Student: The target is a DUF4258 domain-containing protein from Bacteria.
Target sequence: MDKNYGNVIWTNHVLQRLTERHISQADSWATWRNPDNSRYAASRSAWVYYRTIGGKKFEVVAKKNKQGQWVILSVWCKPVFKNKSKQSKSNSFWKLILNQLFW
Starting antibody Fv, heavy chain (H:) and light chain (L:), each numbered sequentially: VH: EVQLVQSGAEVKKPGASVKVSCEASGYTFRDYTHNWVRQATGQGPEWMGWMLLEYDLDGYAQKFQGRVTLTGDTSISTAYMELSSLRSEDTAVYYCARNKYSYYDDGDQYFALWGRGTLVTVSS VL: DIVMTQSPSILSASVGDRVTITCRASQTVRNYLAWYQQKPAEAPKLLIYKASTLHSGVPSRFSGSGSGTEFTLTISSLQPDDFGIYYCQQSYYMPPNFGQGTKVEIK

Backbone model:
């Protein structure tokens, strides 16, 4: 894992989570760089970026530091169901993840 | 063992500044957020701000914006809180505290490790 | 900022009593609520996080419950070591802020 991948800063904590959760750093960077959707989470004082890549929905939390550099602080992903079934009923685990991101 | 050791009590006059230190041991300082919380006599704790020094991140409660500065030195595992333009209402015990993880990843900001506190008394 | 309100402010109890302290948030904090115990001249000590999870080393007589805006801390059988001030703290929003405290004192 590259601490400076794509000219942004990746914390040691995030890099460890990428390995533990089997999350692609490249896809995480693509989610930050070219998101499908983004929002500012005032409860975290940080930006949250969303993108679906390869049947997985990525969620990336990032914040600018005092020197104006972007720091990747959290990355999570979940599978997206192929057959258009409503994800809400079968995705109670992912509801917990979304609660951590929606303040 | 894992601990936070704070500098000793301070007595200051109104208008002065105070700088409180917090030395960490038993863990990798640069990987954790360090927070500052103060408590005036008979009152609940009041969060002041946080920093993650390795990545040059910080944040301050609006009440203290412009008066508090958080700094540190990773080579000696020490966090610092400086409060300027002191007033009598700044008389309090000042604590450093550490989160277990980066709060952005878990989204849960609770404090499992605390320093013993530093009394700052502001009197004329 | 979220307003965290505890009740009662002062609770007189005897050793062996079941003690219940409540905490109300001005808006939902989901389950992101912590409880602390503070003794005179000491830093707060974490008891419970995520509303109901006991922190390592905390006696099982302590328990927490609730979600959203209403939370309780229960001590099933009060011990001499349990007298002190208890604080709730929401950890969902920035700034993470505390209640005003509940003093548990000897009856």
């Amino acid at each position: 894992m590259d601490k400076n991948y794509g000219n942004v800063i990746w914390t040691n904590h995030v890099l460890q989570r990428l390995t533990e959760r089997h999350i692609s750093q490249a896809d995480s960077w693509a989610t930050w760089r070219n998101p499908d959707n983004s929002r500012y989470a005032a409860s975290r004082s940080a930006w949250v970026y969303y993108r679906t890549i390869g049947g997985k929905k990525f969620e990336v939390v990032a914040k600018k530091n005092k020197q104006g550099q972007w720091v990747i602080l959290s990355v999570w992903c979940k599978p997206v169901f192929k057959n258009k079934s409503k994800q809400s009923k079968s995705n109670s685990f992912w509801k917990l993840i979304l609660n951590q991101l929606f303040w | 063992e894992v601990q936070l050791v704070q500098s000793g009590a301070e007595v200051k006059k109104p208008g002065a500044s105070v700088k409180v230190s917090c030395e960490a041991s038993g863990y990798t300082f640069r990987d954790y957020t360090h927070n500052w919380v103060r408590q005036a006599t008979g009152q609940g704790p009041e969060w002041m701000g946080w920093m993650l020094l390795e990545y040059d991140l910080d944040g301050y409660a609006q009440k203290f914006q412009g008066r508090v500065t958080l700094t540190g030195d990773t080579s000696i595992s020490t966090a610092y809180m400086e409060l300027s333009s002191l007033r009598s209402e700044d008389t309090a015990v000042y604590y450093c505290a550490r989160n277990k993880y980066s709060y952005y990843d878990d989204g849960d900001q609770y404090f499992a490790l605390w320093g013993r506190g530093t009394l700052v008394t502001v009197s004329s | 900022d979220i307003v965290m309100t505890q009740s009662p402010s002062i609770l007189s109890a005897s050793v062996g009593d079941r003690v219940t302290i409540t905490c109300r948030a001005s808006q939902t904090v989901r389950n992101y609520l912590a409880w602390y115990q503070q003794k005179p001249a000491e830093a707060p000590k974490l008891l419970i996080y995520k509303a109901s999870t006991l922190h390592s080393g905390v006696p099982s007589r302590f328990s927490g419950s609730g979600s959203g805006t209403e939370f309780t801390l229960t001590i099933s059988s009060l011990q001499p070591d349990d007298f002190g001030i208890y604080y709730c703290q929401q950890s969902y929003y920035m700034p993470p802020n505390f209640g005003q405290g509940t003093k548990v004192e000897i009856k």
Structures and outcomes alike are computed here; no binding has been measured. After H:L57F + H:D105H, in CDR-H2 and CDR-H3, does the binder bind the target more or less avidly?

Tutor: Less avidly, it is predicted, so the starting design remains the working design. H:L57 rests against target K63, N65 and V71; phenylalanine keeps those contacts and adds K64 and L73. H:D105 has a salt bridge with target R17 and hydrogen bonds to H13 and S74, all lost with histidine. Losing that negative charge may outweigh the extra packing, though the pair was tested together.

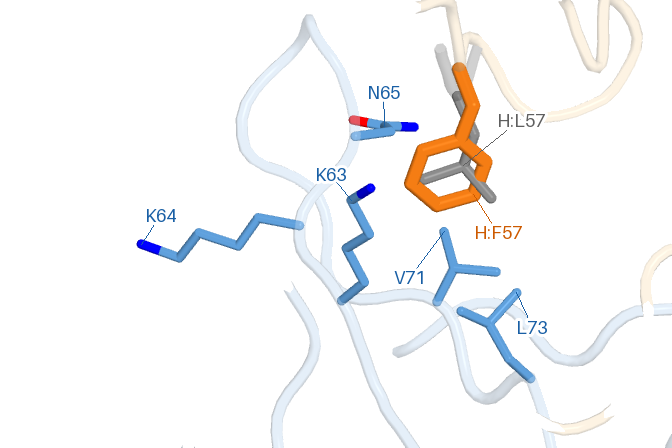
H:L57F beside target K63, K64, N65, V71 and L73, with the old side chain gray, the new one orange and the target blue. In every panel, a dashed line is a polar contact in that particular model; the discussion ignores those that don't recur across predictions.

Student: With respect to the target, does the H:Y55L + L:Y93H variant, changing CDR-H2 and CDR-L3, bind more tightly than the working design?

Tutor: No; predicted binding is far weaker, and the working design stands. H:Y55 packs on target I9, T11 and V71, and its side chain hydrogen-bonds to the backbone of N12. L:Y93 lies against S43. The model finds no reliable placement for the candidate, so there are no new contacts to compare. Leucine is greasy but lacks tyrosine's ring and hydroxyl, which may matter here.

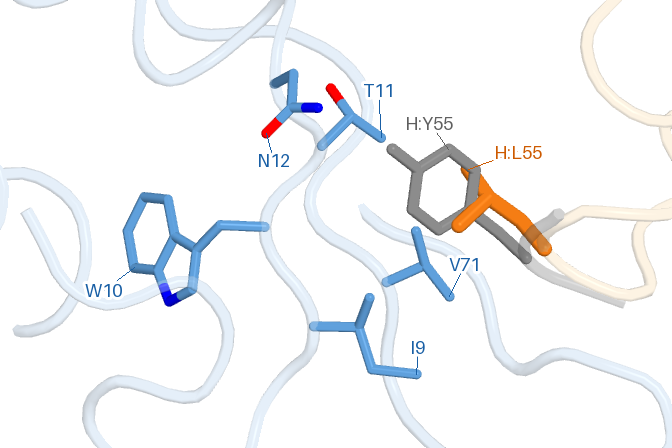
H:Y55L with target I9, W10, T11, N12 and V71.

Student: Can you tell me whether predicted binding gets worse or better with H:D31S + H:Y55N? The first is in CDR-H1, the second back in CDR-H2.

Tutor: Worse, most likely, and by a large margin; neither edit is kept. H:D31 only grazes target N12, whereas H:Y55 has the broad contacts just described. Again the modelled pose is unreliable. Asparagine is polar but small and has no aromatic ring, so it probably cannot fill tyrosine's place, although H:D31S may contribute.

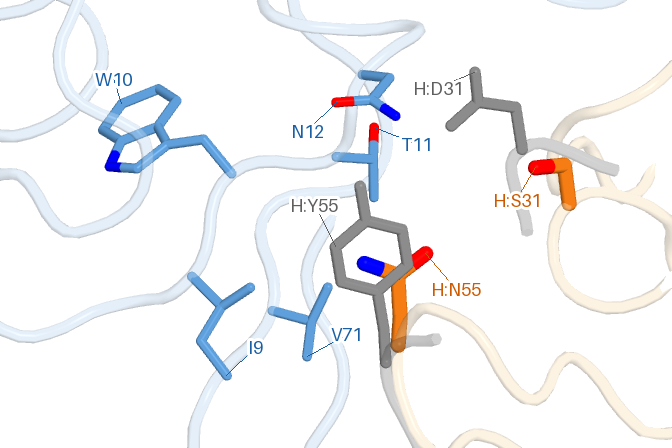
H:D31S and H:Y55N with target I9, W10, T11, N12 and V71.

Student: Briefly: H:D106L in CDR-H3 plus L:M94E in CDR-L3, and predicted binding?

Tutor: Improves it, and both edits enter the working design. H:D106 has only slight contact with target R17 and R44; leucine packs on R44 and F102. L:E94 keeps the backbone pairing with S43 that methionine had and adds a hydrogen bond to S45. A hydrogen bond from H:Y104 to the backbone of R44 disappears. The new contacts plausibly repay that loss, but the edits' shares are unknown.

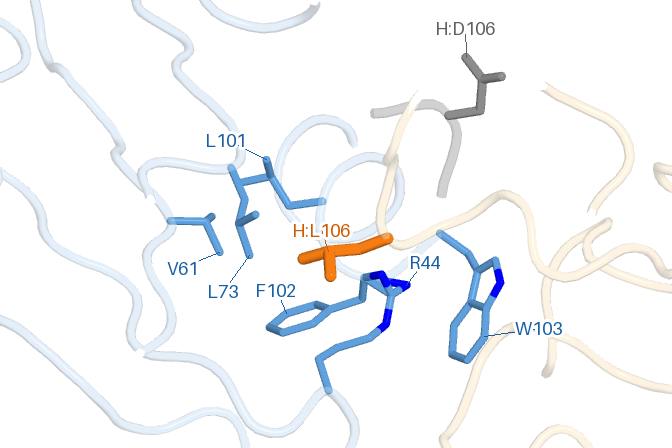
H:D106L with target R44, V61, L73, L101, F102 and W103, the old binder laid onto the new pose.

Student: Tell me what H:L106F + H:G107L, neighbours in CDR-H3, does to predicted affinity for the target.

Tutor: Leaves it about the same, so the working design is retained. H:F106 still packs on target R44 but loses F102, and H:L107 finds no lasting contact. The whole pose shifts, and L:Y32 comes away from W103. More hydrophobic bulk evidently doesn't guarantee more contact.

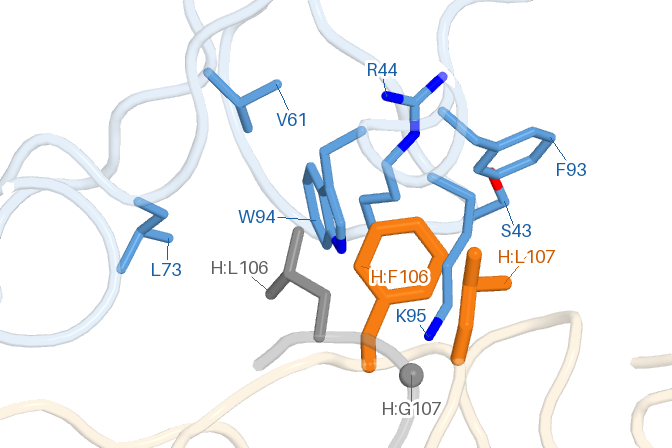
H:L106F and H:G107L with target S43, R44, V61, L73, F93, W94 and K95.

Student: After H:L106G + L:Y32W + L:Y92H, which touch CDR-H3, CDR-L1 and CDR-L3, is the binder predicted to bind more or less avidly?

Tutor: Apparently neither; the working design is unchanged. Glycine gives up leucine's packing on target R44 and F102. L:W32 moves from W103 to Q100, while L:H92 keeps its backbone hydrogen bond to R44 and gains one to the backbone of W103. H:Y101 and H:Y104 also pick up packing, on T11 and H13 and on R44 respectively. These gains may offset the losses.

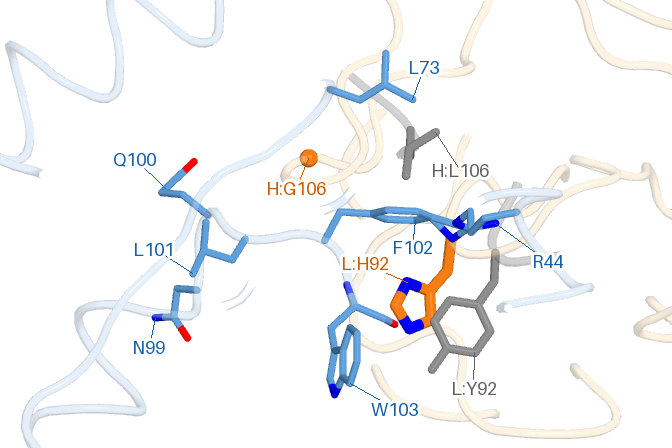
H:L106G and L:Y92H with target R44, L73, N99, Q100, L101, F102 and W103.

Student: With respect to the target, does the H:L57Q + H:S102E variant, in CDR-H2 and CDR-H3, bind more tightly than the working design?

Tutor: No; it is predicted to bind far more weakly, so neither edit is carried forward. H:L57 packs on target K63, N65 and V71, while H:S102 has no steady contact. The candidate has no trustworthy modelled pose. Putting a polar amide where leucine meets V71 is a likely problem, but the added charge at H:102 could also contribute.

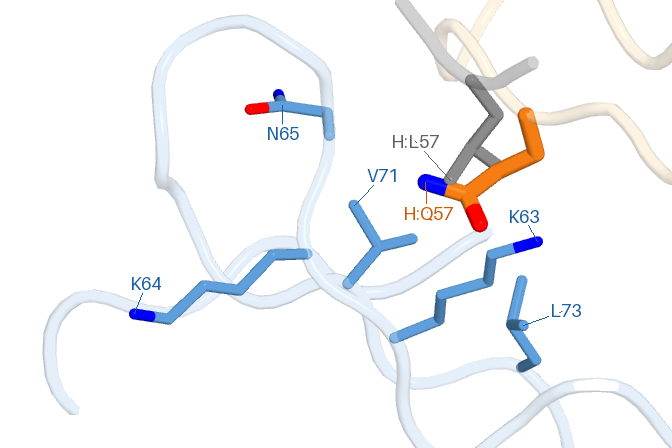
H:L57Q with target K63, K64, N65, V71 and L73.

Student: Does predicted binding get worse or better with H:D56N + H:L106D + L:Y92E? That spans CDR-H2, CDR-H3 and CDR-L3.

Tutor: Most likely neither, and the working design stays. H:N56 keeps packing on target N65 and the backbone pairing with K66, but loses the hydrogen bond to Q67. H:D106 gains a salt bridge with R44. L:E92 loses the backbone hydrogen bond to R44 and the packing on N99 and W103. Opposite charges meeting at R44 may compensate for the lost contacts.

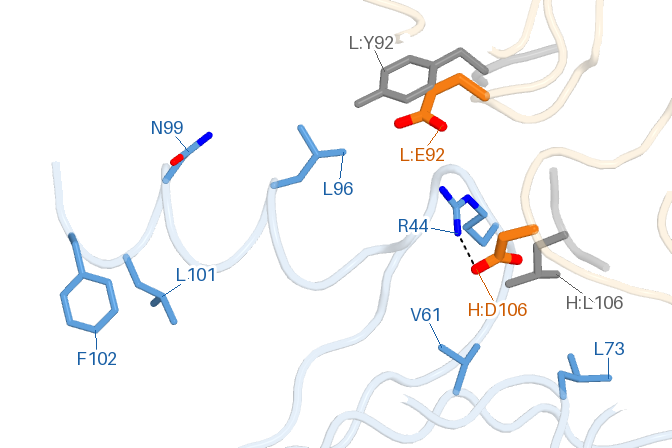
H:L106D and L:Y92E with target R44, V61, L73, L96, N99, L101 and F102.

Student: Briefly: H:Y103L + H:G107L, both in CDR-H3, and predicted binding?

Tutor: Impairs it, so the working design is kept. H:Y103 packs on target H13, and leucine barely reaches it. H:L107 does gain packing on R44, but H:Y104 loses L73. Swapping an aromatic ring for leucine beside H13 may be the cost, though H:G107L is not ruled out.

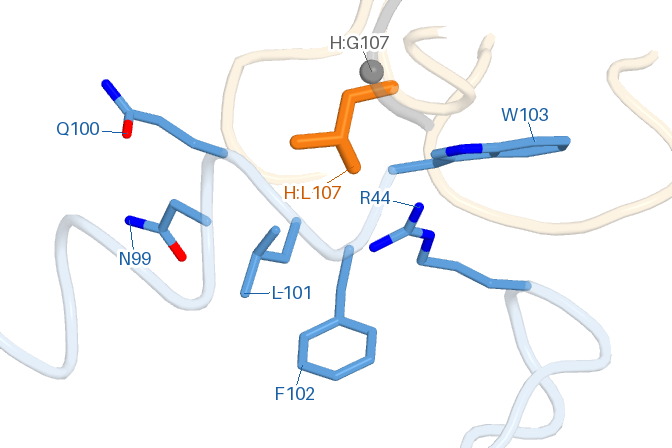
H:G107L with target R44, N99, Q100, L101, F102 and W103.

Student: What does H:D105W + L:E94K, in CDR-H3 and CDR-L3, do to predicted affinity for the target?

Tutor: Lowers it; both edits are dropped. Tryptophan packs on target L73 but gives up aspartate's salt bridge with R17. L:K94 loses the backbone pairing with S43 and the hydrogen bond to S45, keeping only faint contact. Both edits also remove a negative charge from a surface containing R17 and R44, a plausible handicap.

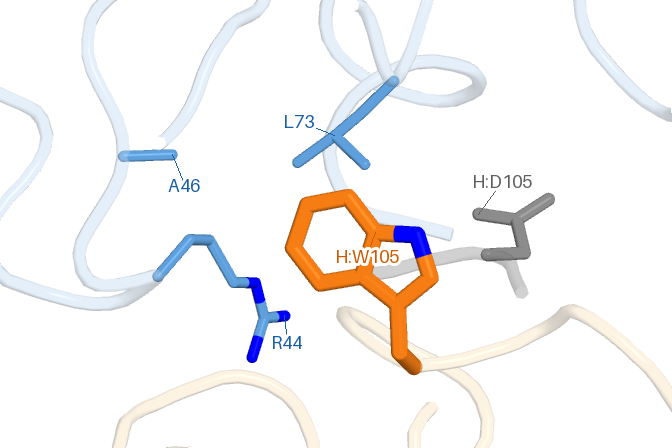
H:D105W with target R44, A46 and L73, the old binder laid onto the new pose.

Student: After H:Y55H + L:Y93N, in CDR-H2 and CDR-L3, is binding predicted to be more or less avid?

Tutor: Much less avid, and the working design stands. H:H55 keeps the packing on target I9, T11 and V71 and its backbone hydrogen bond to N65, but the side chain's hydrogen bond to the backbone of N12 is gone. L:N93 still packs on S43, while L:Y32 loses W103. The missing N12 bond may matter, yet these contacts alone don't fully explain so large a drop.

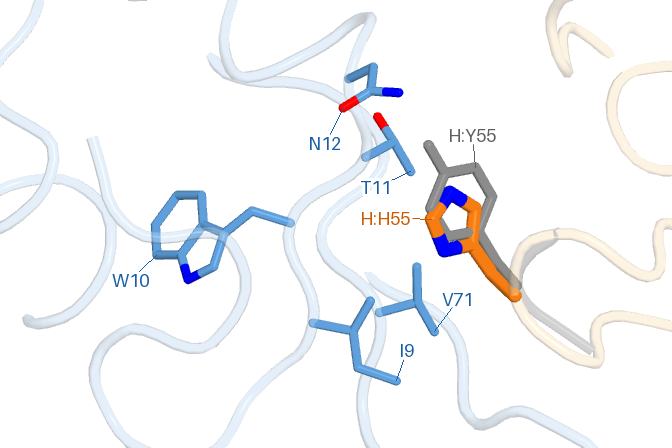
H:Y55H with target I9, W10, T11, N12 and V71.

Student: With respect to the target, does the H:Y103F + H:G107K variant, within CDR-H3, bind more tightly than the working design?

Tutor: No, predicted binding is essentially unchanged, so nothing is carried forward. H:F103 keeps the packing on target H13, which suggests the ring counts for more there than the hydroxyl. H:K107 packs on W103 but brings its positive charge near R44, so gain and cost may cancel.

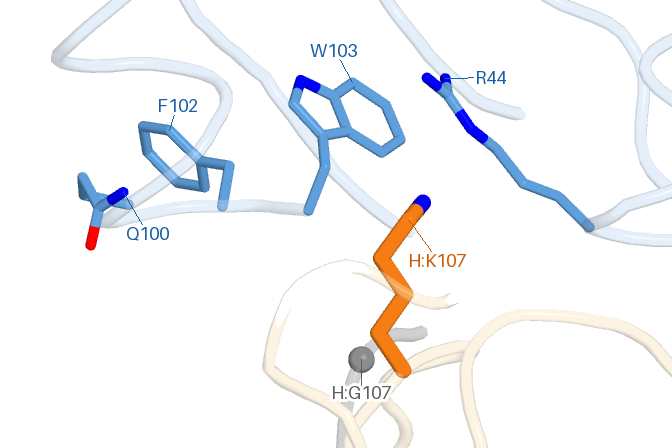
H:G107K with target R44, Q100, F102 and W103.

Student: Is predicted binding worse or better with H:E54Q + H:D56N + L:P96F? Two are in CDR-H2, one in CDR-L3.

Tutor: Better, most likely, and all three join the working design. H:Q54 makes slight contact with target N12, where glutamate had none. H:N56 retains N65 and the backbone pairing with K66, though not the hydrogen bond to Q67. H:D58 gains a backbone hydrogen bond to K63. L:F96, like the proline before it, has no steady target contact. The modest contact changes don't clearly explain the gain.

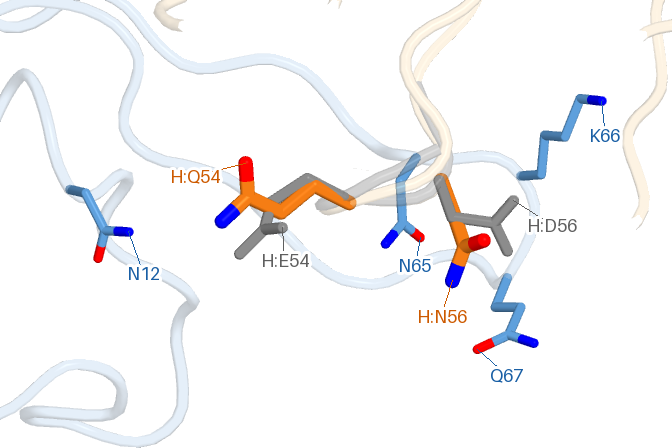
H:E54Q and H:D56N with target N12, N65, K66 and Q67.

Student: Briefly: H:Y104R in CDR-H3 plus L:Y93S in CDR-L3, and predicted binding?

Tutor: Improves it, and both edits are carried forward. H:Y104 packs on target L73; arginine packs on H13 instead, with its positive charge uncomfortably near R17. L:S93 still packs on S43, so the smaller side chain suffices for that contact. H:Y103 loses H13. On contacts alone, the improvement is unexplained.

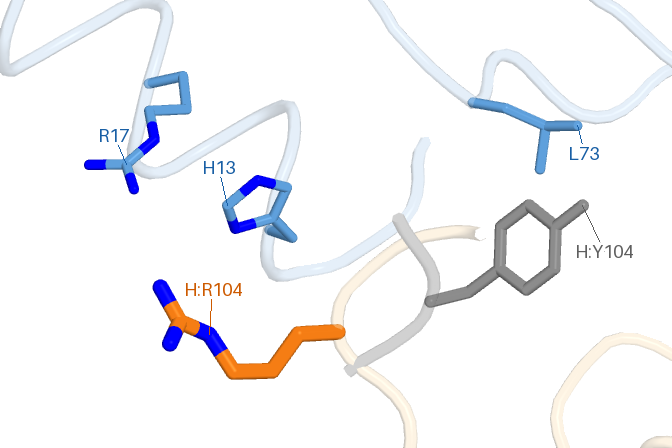
H:Y104R with target H13, R17 and L73.

Student: What does H:Y55F + H:N56Q + H:G107S, two edits in CDR-H2 and one in CDR-H3, do to predicted affinity for the target?

Tutor: Lowers it greatly, so the working design is kept. H:F55 still packs on target I9 and T11, but loses V71 and the side chain's hydrogen bond to the backbone of N12. H:Q56 keeps N65 and the pairing with K66 and adds Q67; H:S107 gains W103. As phenylalanine is tyrosine without the hydroxyl, that group may well be important, though three edits changed together.

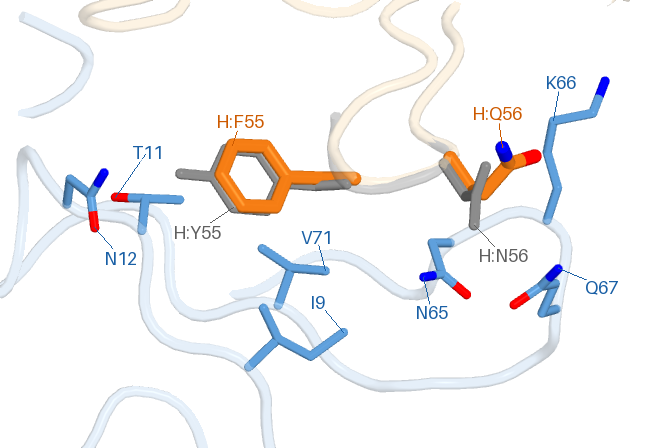
H:Y55F and H:N56Q with target I9, T11, N12, N65, K66, Q67 and V71.

Student: After H:Y55T + H:D105V, in CDR-H2 and CDR-H3, is the binder predicted to bind more or less avidly?

Tutor: Far less avidly, and neither edit is kept. H:T55 holds V71 and the backbone hydrogen bond to N65, but loses target I9, T11 and the bond to N12. H:V105 trades H13 for L73. New contacts from H:Y103 to N12 and L:R30 to N99 don't make up the difference. Threonine is probably too small to replace tyrosine, with H:D105V a possible second cause.

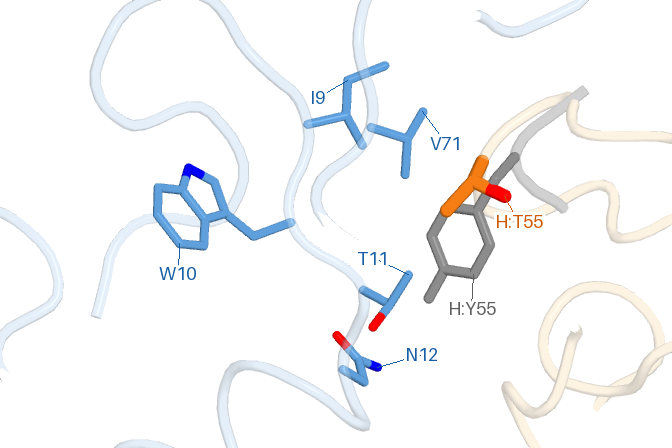
H:Y55T with target I9, W10, T11, N12 and V71.

Student: With respect to the target, does the H:D105L + H:G107I + L:Y92I variant, in CDR-H3 and CDR-L3, bind more tightly than the working design?

Tutor: No; predicted binding is weaker, and the working design stays. H:L105 leaves target H13 for a slight touch on L73. H:I107 gains W103, but L:I92 loses its backbone hydrogen bond to R44, and H:Y55 loses V71. Exchanging aspartate's charge for a greasy side chain may hurt, but the three effects can't be separated.

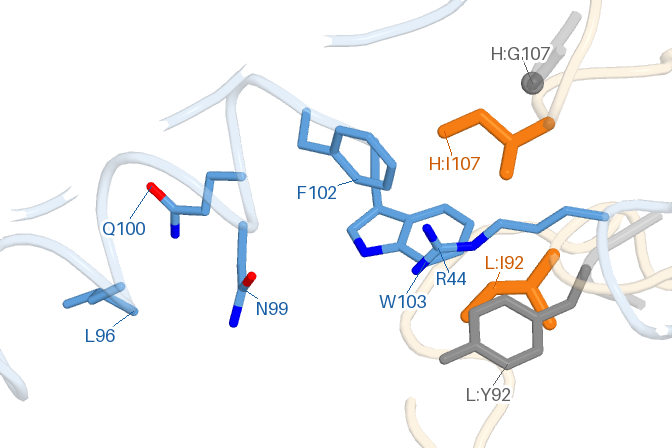
H:G107I and L:Y92I with target R44, L96, N99, Q100, F102 and W103.

Student: Which design is the overall best, then?

Tutor: The working design after H:Y104R + L:Y93S, predicted to bind far better than the start. It combines H:E54Q, H:D56N, H:Y104R, H:D106L, L:Y93S, L:M94E and L:P96F.
Final design: VH: EVQLVQSGAEVKKPGASVKVSCEASGYTFRDYTHNWVRQATGQGPEWMGWMLLQYNLDGYAQKFQGRVTLTGDTSISTAYMELSSLRSEDTAVYYCARNKYSYRDLGDQYFALWGRGTLVTVSS VL: DIVMTQSPSILSASVGDRVTITCRASQTVRNYLAWYQQKPAEAPKLLIYKASTLHSGVPSRFSGSGSGTEFTLTISSLQPDDFGIYYCQQSYSEPFNFGQGTKVEIK

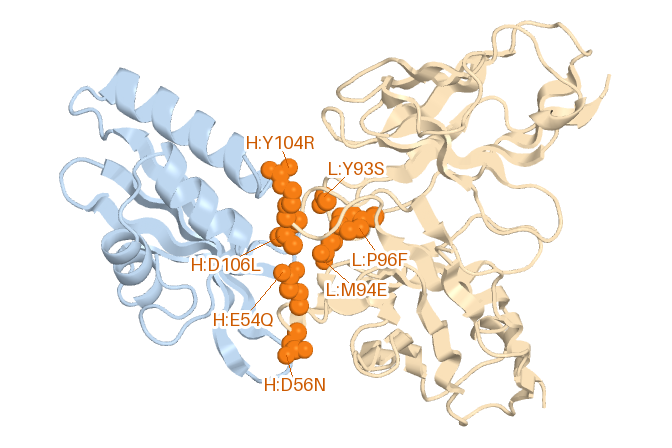
The whole final complex, with target pale blue, binder pale orange and the side chains that differ from the start as orange spheres.

Student: What does this target want from a binder?

Tutor: The predictions favor keeping tyrosine at H:55, where it packs on target I9, T11 and V71 and bonds to N12. Leucine, asparagine, histidine, phenylalanine and threonine all came with large losses, always alongside other edits. At H:57, leucine suits the patch formed by K63, N65 and V71; phenylalanine and especially glutamine accompanied losses.

Acidic side chains suit the basic parts of the site. H:D58 pairs with K66, though it was never varied. H:D105 lies near H13 and R17, and its replacement by histidine, tryptophan, valine or leucine never helped. L:E94 reaches S43 and S45; lysine there accompanied a loss.

Other positions look more forgiving. H:56 accepts asparagine, and L:93 accepts serine. H:106 tolerates several side chains, so its leucine is useful but not proven essential. At H:103, phenylalanine held steady while leucine came with a loss, hinting at a preference for an aromatic. Avoid filling H:107 just to gain contact: no replacement for glycine brought an improvement. Since every candidate combined edits, these remain leads for single-edit tests, not settled rules.